How does a small protein hold on to a surface that offers both open backbone and oily side chains? The target, a putative tail component, poses this problem: a strand edge calls for hydrogen-bond partners, while the helices beside it mix nonpolar patches with charged groups. All structures here are computed, and every effect on binding is inferred from those models rather than measured.

Target sequence: MKVTFEDHSSEVLSALDAAIARGLEKCGLVAEGYAKKLCPVDTGNLRNSITHTVTDVNEQAAYVGSNAEYAAYVELGTGVFYPGGRQTPWVYTDAKGNTHLTHGQRAKPYIKPAVADHTPQYQKIIKSELEDK

Starting binder, an 87-residue minibinder: QFIKMPLKPGFREFMALRMQMKLVRKEAEEALKSGDPDAQEEGRKVLANLPYSDKELDEMEEEAMANLFEGAAEAEEEEEEEEEEEQ

Predicted structure:
Amino acid sequence: MKVTFEDHSSEVLSALDAAIARGLEKCGLVAEGYAKKLCPVDTGNLRNSITHTVTDVNEQAAYVGSNAEYAAYVELGTGVFYPGGRQTPWVYTDAKGNTHLTHGQRAKPYIKPAVADHTPQYQKIIKSELEDK
Amino acid sequence: QFIKMPLKPGFREFMALRMQMKLVRKEAEEALKSGDPDAQEEGRKVLANLPYSDKELDEMEEEAMANLFEGAAEAEEEEEEEEEEEQ
């Protein structure tokens, strides 16, 4: 009597994709937490807007960040403090209605360090989801 | 402003192949223990034809995990400051 060994390709891909999605979700959640800790306190609405998403199986990535209009300004800086930024001052009105003259603001990175400074932890998370036991 | 954490291209395909080979090896080894001579012979054939040993698969996995997030720190964000409008 012969034993038939099954082709597990469909089951393997389904289990693999599920494990990758779980791992990326956890990595995104952890990175979001780090970004919120690093986010400047005086931008409370920015901190609350920080989120993560996990892409579909075709891209297989997580994204961490914010859709707030000024999220990039805080991360990268503006005006004279940003390469290629506006070199002439401008006027803005704050939430209290006061006008201010500014040359920009220095970068205060919060998203990039959250992602870049913890790679071994993210690798461990993915490895854990992929192990059978 | 979002930063991408992408898996290295080809990682999914490699891990699927590795998982399949491990499952097939496990089934073949169980067949060797079955006490059924036909199952034992088929298990030996399968083991002889597997292209990688468990040691080789483990080494390949360790390399894949060390390179899991190629470019994970690279930003997808826009680098440009938006013009402040006047008025």
């Amino acid at each position: 009597m012969k034993v038939t060994f099954e082709d597990h390709s469909s089951e393997v891909l389904s289990a693999l994709d599920a494990a990758i999605a779980r791992g990326l979700e956890k990595c995104g959640l952890v990175a979001e937490g780090y970004a919120k800790k690093l986010c400047p306190v005086d931008t409370g609405n920015l901190r609350n807007s920080i989120t993560h998403t996990v892409t579909d199986v075709n891209e297989q990535a997580a994204y961490v960040g914010s859709n707030a209009e000024y999220a990039a300004y805080v991360e990268l800086g503006t005006g004279v403090f940003y390469p290629g930024g506006r070199q002439t001052p401008w006027v803005y009105t704050d939430a209290k209605g006061n006008t201010h003259l500014t040359h920009g603001q220095r970068a205060k990175p919060y998203i990039k360090p959250a992602v870049a400074d913890h790679t071994p932890q993210y690798q461990k998370i993915i490895k854990s989801e992929l192990e059978d036991k | 402003q979002f930063i991408k954490m992408p898996l290295k291209p080809g990682f999914r395909e490699f891990m699927a192949l590795r998982m399949q080979m491990k499952l097939v090896r496990k089934e073949a080894e169980e067949a060797l223990k079955s006490g059924d001579p036909d199952a034992q012979e088929e298990g030996r054939k399968v083991l002889a034809n597997l292209p990688y040993s468990d040691k080789e698969l483990d080494e390949m996995e360790e390399e894949a995990m060390a390179n899991l997030f190629e470019g994970a720190a690279e930003a997808e964000e826009e680098e440009e400051e938006e013009e402040e409008e006047e008025q």

Binder residues are given by position, and labels such as Y63 always belong to the target. Each step is compared with the reference, the best design so far, which changes only when a step improves on it.

## Step 1: The second helix

What does A to Q at position 39 do?

Result: Predicted binding is essentially unchanged. Glutamine is longer and more polar than alanine, but rests against the same target residue, V3. The starting design remains the reference.

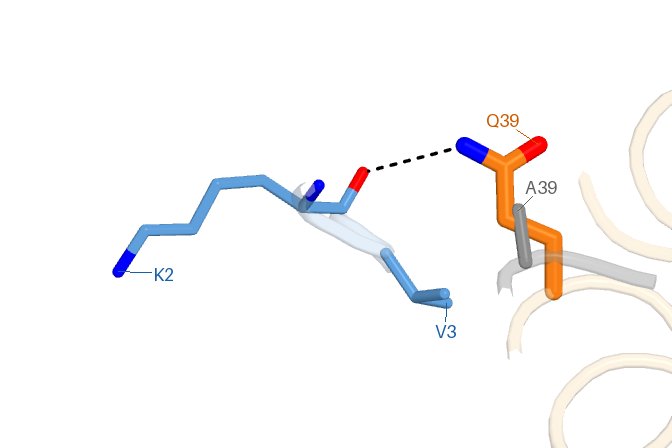
A to Q at position 39 near K2 and V3, old binder overlaid on the new pose, with the old side chain gray, the new orange and target residues blue. Only one of the repeated predictions is pictured each time, with dashes for its possible hydrogen bonds; the text follows the consensus of the predictions, so the two can differ.

## Step 2: The acidic tail

What follows from E to P at position 80?

Result: The complex is predicted to be about as stable as before. Glutamate has no lasting partner, whereas proline meets A72 and Y73. A new contact need not bring a gain, and the edit is dropped.

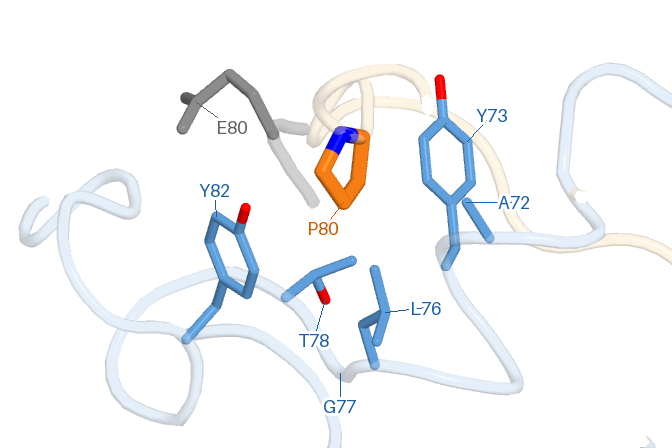
E to P at position 80 near A72 and Y73, old binder overlaid on the new pose.

## Step 3: Within the strand

How does M to F at position 5 fare?

Result: It is predicted to leave binding much as it is. Methionine lies against A62, V115 and Y122, and the ring also reaches C27 and A31. However, position 7 loses its backbone hydrogen bond to Q60, which may offset the extra packing. Methionine stays.

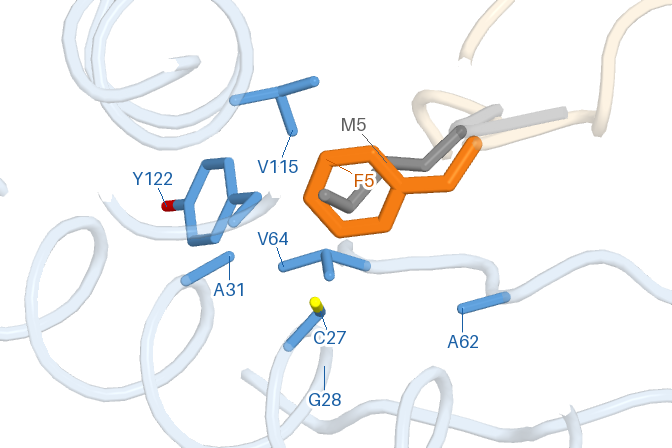
M to F at position 5 among C27, A31, A62, V115 and Y122.

## Step 4: Strand, helix and loop

What happens with Q to S at position 1, M to I at position 65 and A to F at position 73?

Result: Together they are predicted to stabilize the complex, and this design becomes the reference. Serine keeps the backbone bond to S66 but gives up glutamine's contacts with E75 and I111. Isoleucine, in the third helix, retains methionine's contact with K127 and adds packing and a backbone hydrogen bond to Q123. Phenylalanine covers V115 and A116, where alanine had no steady partner. Burying more nonpolar surface plausibly helps, though no single edit can take the credit.

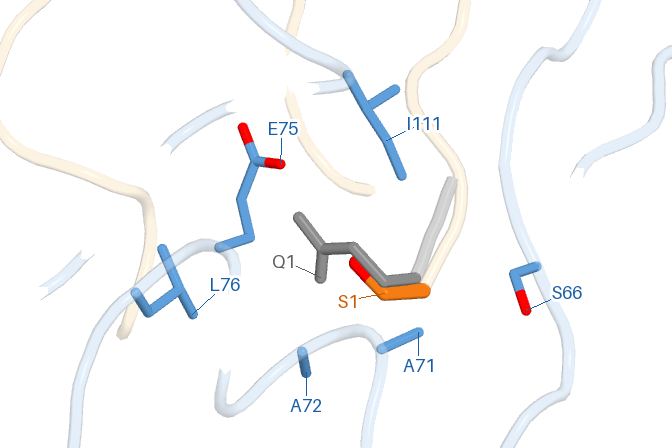
Q to S at position 1 beside S66, A71, A72, E75 and I111.

## Step 5: The third helix

Does I to L at position 65 matter?

Result: This design is predicted to bind worse. Leucine preserves the backbone bond to Q123 and the contact with K127, but no longer nestles against Q123. The residues are isomers, so shape is the likely cause: isoleucine branches closer to the backbone. It is retained.

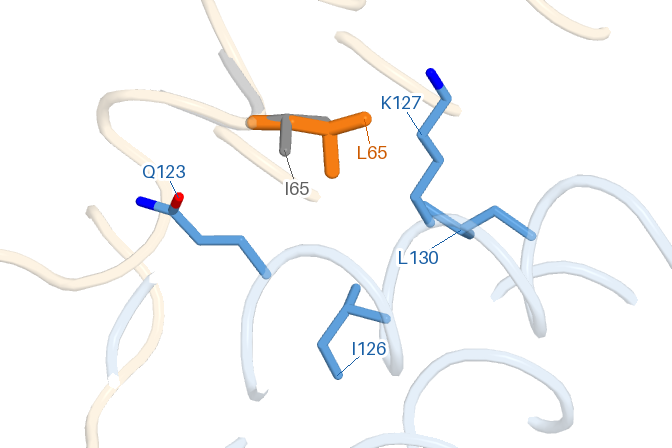
I to L at position 65 near Q123 and K127.

## Step 6: A charge reversal

What comes of E to K at position 42?

Result: No real change in binding is predicted. Both side chains in this second-helix position lean on the target's F5, probably through their methylene groups, which would make the charge unimportant. The reference stands.

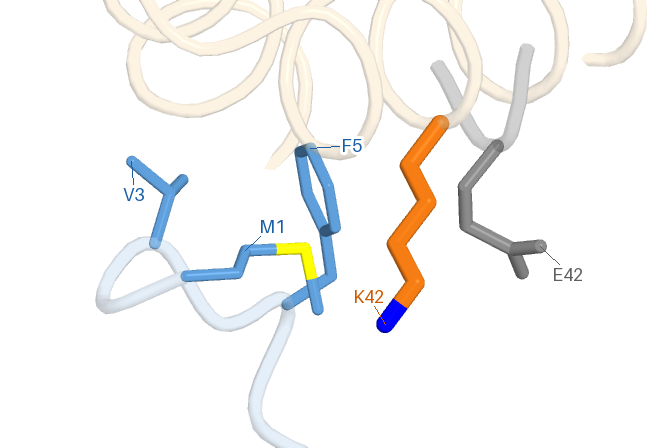
E to K at position 42 near M1, V3 and F5.

## Step 7: Strand and first helix

What about F to D at position 2, L to H at position 23 and E to I at position 27?

Result: The combination is predicted to impair binding and is discarded. Phenylalanine spreads across T51 and the stretch from Y63 to N67; small, charged aspartate keeps only Y63 and a hydrogen bond to the S66 backbone. Histidine meets H8 as leucine did. Isoleucine cannot make glutamate's hydrogen bond to H8 and only grazes F5. The losses at positions 2 and 27 could both contribute.

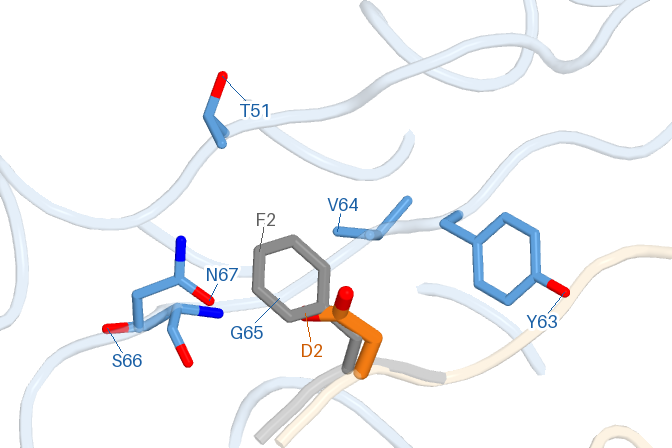
F to D at position 2 beside T51 and Y63 through N67.

## Step 8: Along the third helix

How does the complex respond to E to Y at position 61?

Result: The edit is predicted to boost binding, giving a new reference. Glutamate has no stable contact, while tyrosine lies against K127 and E131 and hydrogen-bonds to E131. A neutral ring with a hydroxyl probably suits these long, charged side chains, and removing an acid near E131 may help too. Position 15 also gains L130. The improvement comes even though the glutamate at position 62 now sits near E131 and position 65 stops packing against Q123, so that packing is not essential.

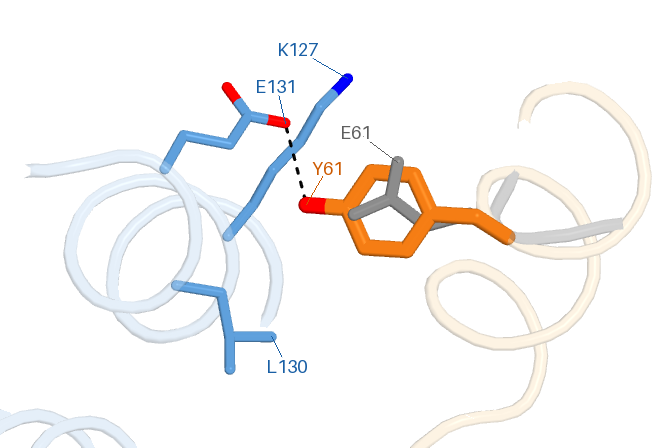
E to Y at position 61 near K127, L130 and E131.

## Step 9: Strand and two helices

What is the effect of P to K at position 6, Q to H at position 20 and E to K at position 42?

Result: Predicted binding holds level. Lysine at position 6 rests on A61, which proline only brushes. Histidine trades glutamine's hold on H8 for F5, and position 42 leaves F5, just skimming M1. The binder also shifts, blurring each edit's role, and none is kept.

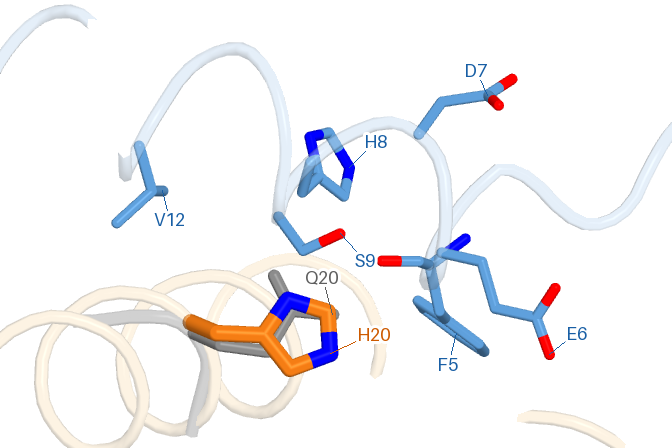
Q to H at position 20 near F5 and H8.

## Step 10: Strand, helix and tail

Where do I to M at position 3, E to L at position 30 and E to V at position 79 lead?

Result: The design is predicted to bind about as well as the reference, which stays. Although the pose moves, methionine reproduces isoleucine's backbone bond to V64 and its contacts with I111, K112 and V115. Position 30 has no regular partner either way, and position 79 loses only a faint touch on Y73.

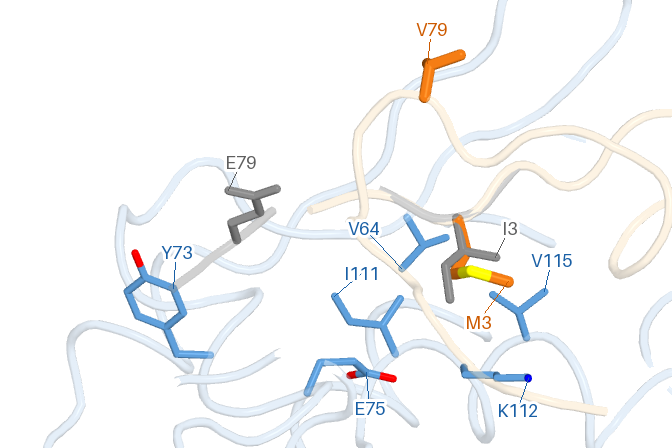
I to M at position 3 and E to V at position 79, with V64, Y73, I111, K112 and V115.

## Step 11: The first helix

What does Q to H at position 20 do alone?

Result: It is predicted neither to improve nor to impair binding. Glutamine touches H8 and hydrogen-bonds to its backbone, while histidine finds no consistent partner. That bond seems dispensable, perhaps because water can replace it. The reference keeps glutamine.

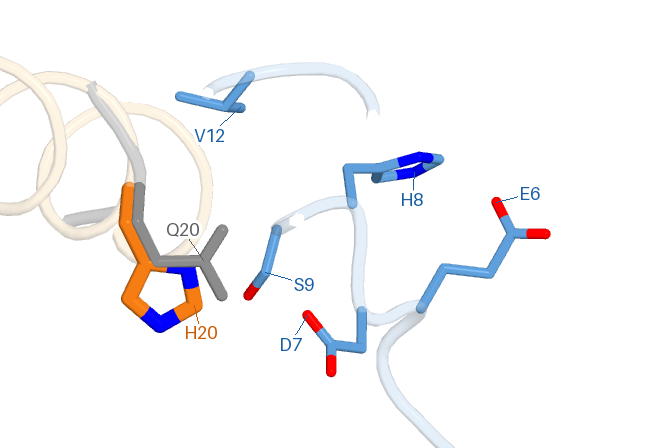
Q to H at position 20 near H8 and S9.

## Step 12: A basic side chain

How does K to R at position 4 compare?

Result: The predicted stability of the complex hardly moves. Arginine maintains the salt bridge to E59, adds a hydrogen bond to Y63 and lets go of A61. Either positive residue appears to serve, and lysine remains.

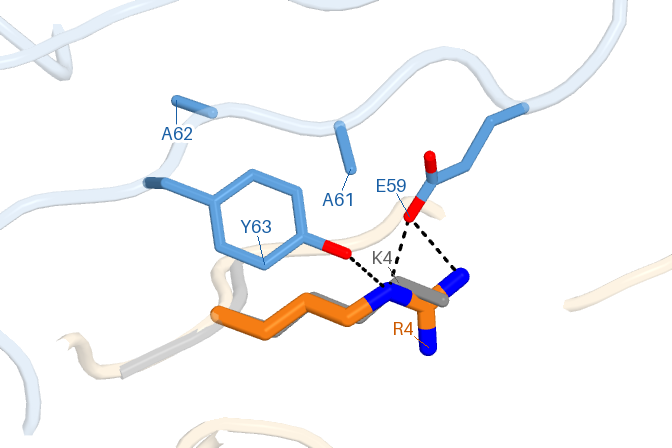
K to R at position 4 beside E59, A61 and Y63.

## Step 13: Position 39 revisited

What does A to Q at position 39 do in the current reference?

Result: Again, the predicted effect on binding is negligible. Alanine skims M1 and V3, while glutamine settles against K2 and V3. Closer contact with the target's chain end seems to count for little, so alanine stays.

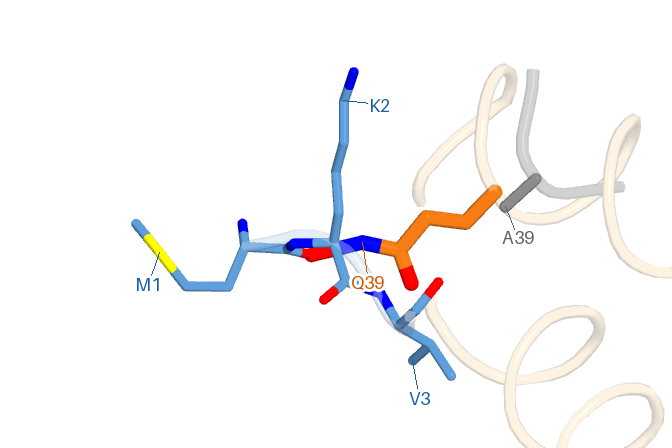
A to Q at position 39 near M1, K2 and V3.

## Step 14: Position 3 alone

And I to M at position 3 by itself?

Result: Binding is predicted to stay comparable. Methionine holds V64, I111 and K112 but loses V115, while position 7 regains packing against Q60. The site seems to accept either nonpolar shape, and the reference is unchanged.

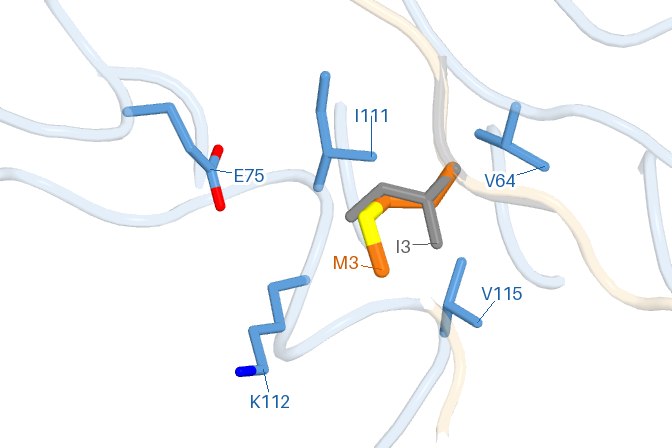
I to M at position 3 among V64, I111, K112 and V115.

## Step 15: Charged positions

What if K to R at position 4 and E to K at position 42 join E to S at position 86?

Result: The set is predicted to be neutral for binding and is not adopted. Arginine again pairs with E59 and Y63, lysine still meets F5, and position 86 engages the target in neither form.

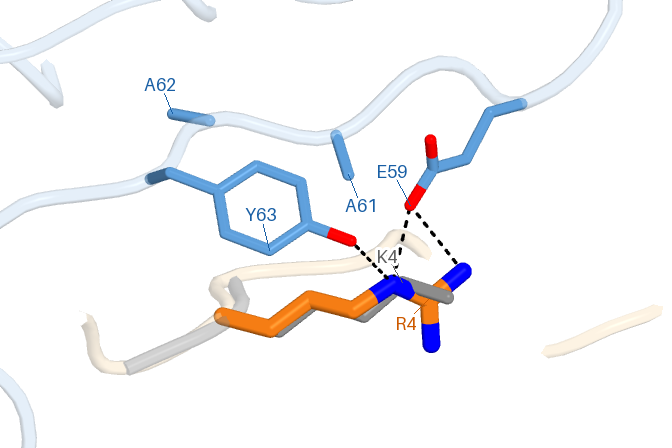
K to R at position 4 with E59 and Y63.

## Step 16: Strand and tail

How do I to M at position 3, E to V at position 79 and E to A at position 82 combine?

Result: The complex is predicted to be no more or less stable. Methionine again gives up V115, and the tail releases W90 at position 82 and its light touch on Y73 at position 79. These tail contacts look expendable, but the reference stays.

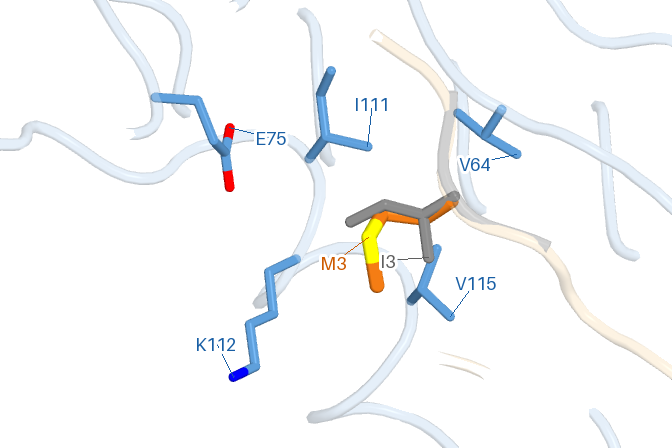
I to M at position 3 near V64, I111 and V115.

## Step 17: Second helix and tail

What results from G to A at position 43, V to I at position 46 and E to V at position 84?

Result: Little difference in binding is predicted. Despite their added methyl groups, position 43 still only brushes F5 and position 46 still rests on it. Valine at position 84, replacing an unengaged glutamate, just reaches Y73. Nothing carries forward.

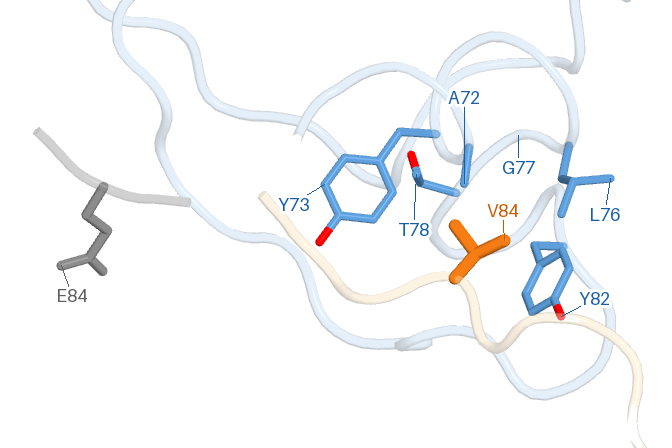
E to V at position 84 near Y73, old binder overlaid on the new pose.

## Step 18: The loops

What about L to I at position 7, E to K at position 77 and E to Q at position 82?

Result: This design is predicted to bind on a par with the reference, which it does not replace. Isoleucine keeps leucine's backbone bond to Q60 and contact with I20, and adds packing against L24 and Q60. Meanwhile position 77 loses L76, position 82 swaps W90 for glancing contacts, and position 73 slips off V115. Gains and losses may cancel.

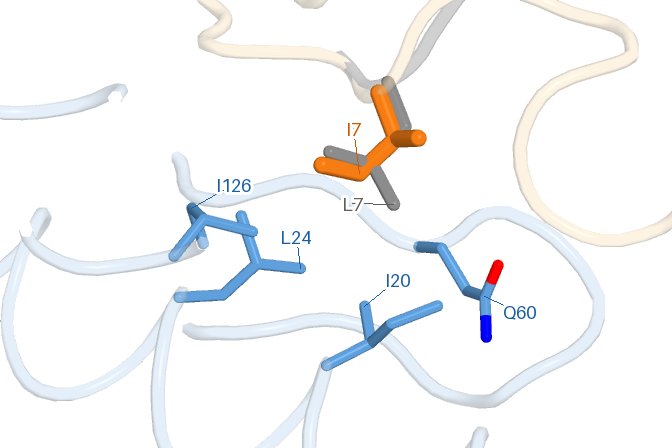
L to I at position 7 among I20, L24, Q60 and I126.

## Step 19: Strand and loops

What happens with F to V at position 2, L to Y at position 7 and E to D at position 78?

Result: The edits are predicted to destabilize the complex severely and are dropped. Valine covers only V64 and G65 of phenylalanine's broad footprint. Tyrosine reaches beyond I20 to L24 and I126, but the backbone bond to Q60 disappears. Aspartate loses only weak touches on A72 and Y73. Disruption at both ends of the strand is a plausible cause, though the edits are not tested separately.

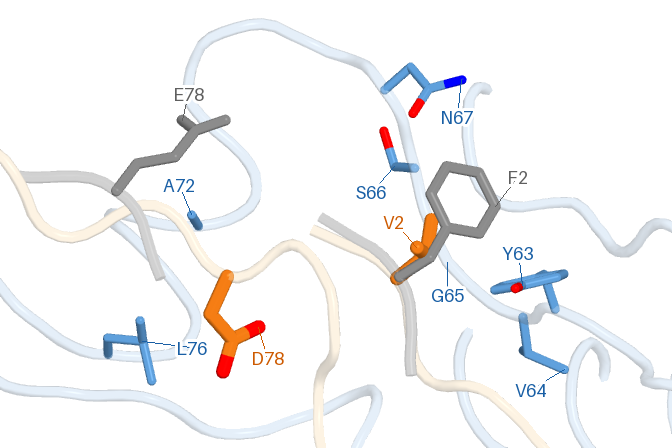
F to V at position 2 and E to D at position 78, with Y63 through N67, A72 and L76.

## The design and its target

The best design is the reference from step 8, with Q to S at position 1, E to Y at position 61, M to I at position 65 and A to F at position 73. It is predicted to bind far better than the starting design, with a confidently modelled interface.

Final sequence: SFIKMPLKPGFREFMALRMQMKLVRKEAEEALKSGDPDAQEEGRKVLANLPYSDKELDEMYEEAIANLFEGAFEAEEEEEEEEEEEQ

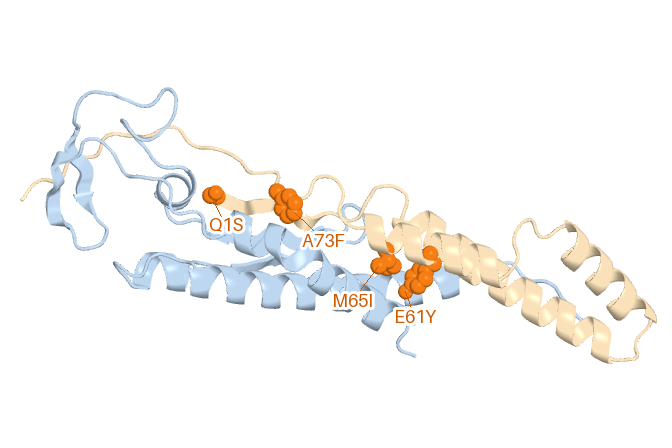
The final complex, with the target pale blue, the binder pale orange and side chains that differ from the start as orange spheres.

What does this target want? The predictions favor a strand and adjoining loop whose positions 1, 3, 5 and 7 bond through the backbone to S66, V64, A62 and Q60. Phenylalanine suits position 2, and a positive residue at position 4 pairs with E59. Nonpolar side chains fill the rest: I or M at position 3, M or F at position 5, and L or I at position 7.

On the target's helices, the predictions favor tyrosine at position 61 against K127 and E131, and isoleucine over leucine at position 65. Phenylalanine at position 73, covering V115 and A116, belongs to a favorable group of edits but is not tested alone.

Besides leucine at position 65, the changes to avoid are a small residue at position 2, tyrosine at position 7 and loss of the hydrogen bond from position 27 to H8, although the evidence for these comes only from combined edits. The edits tried in the second helix and acidic tail offer no predicted gain.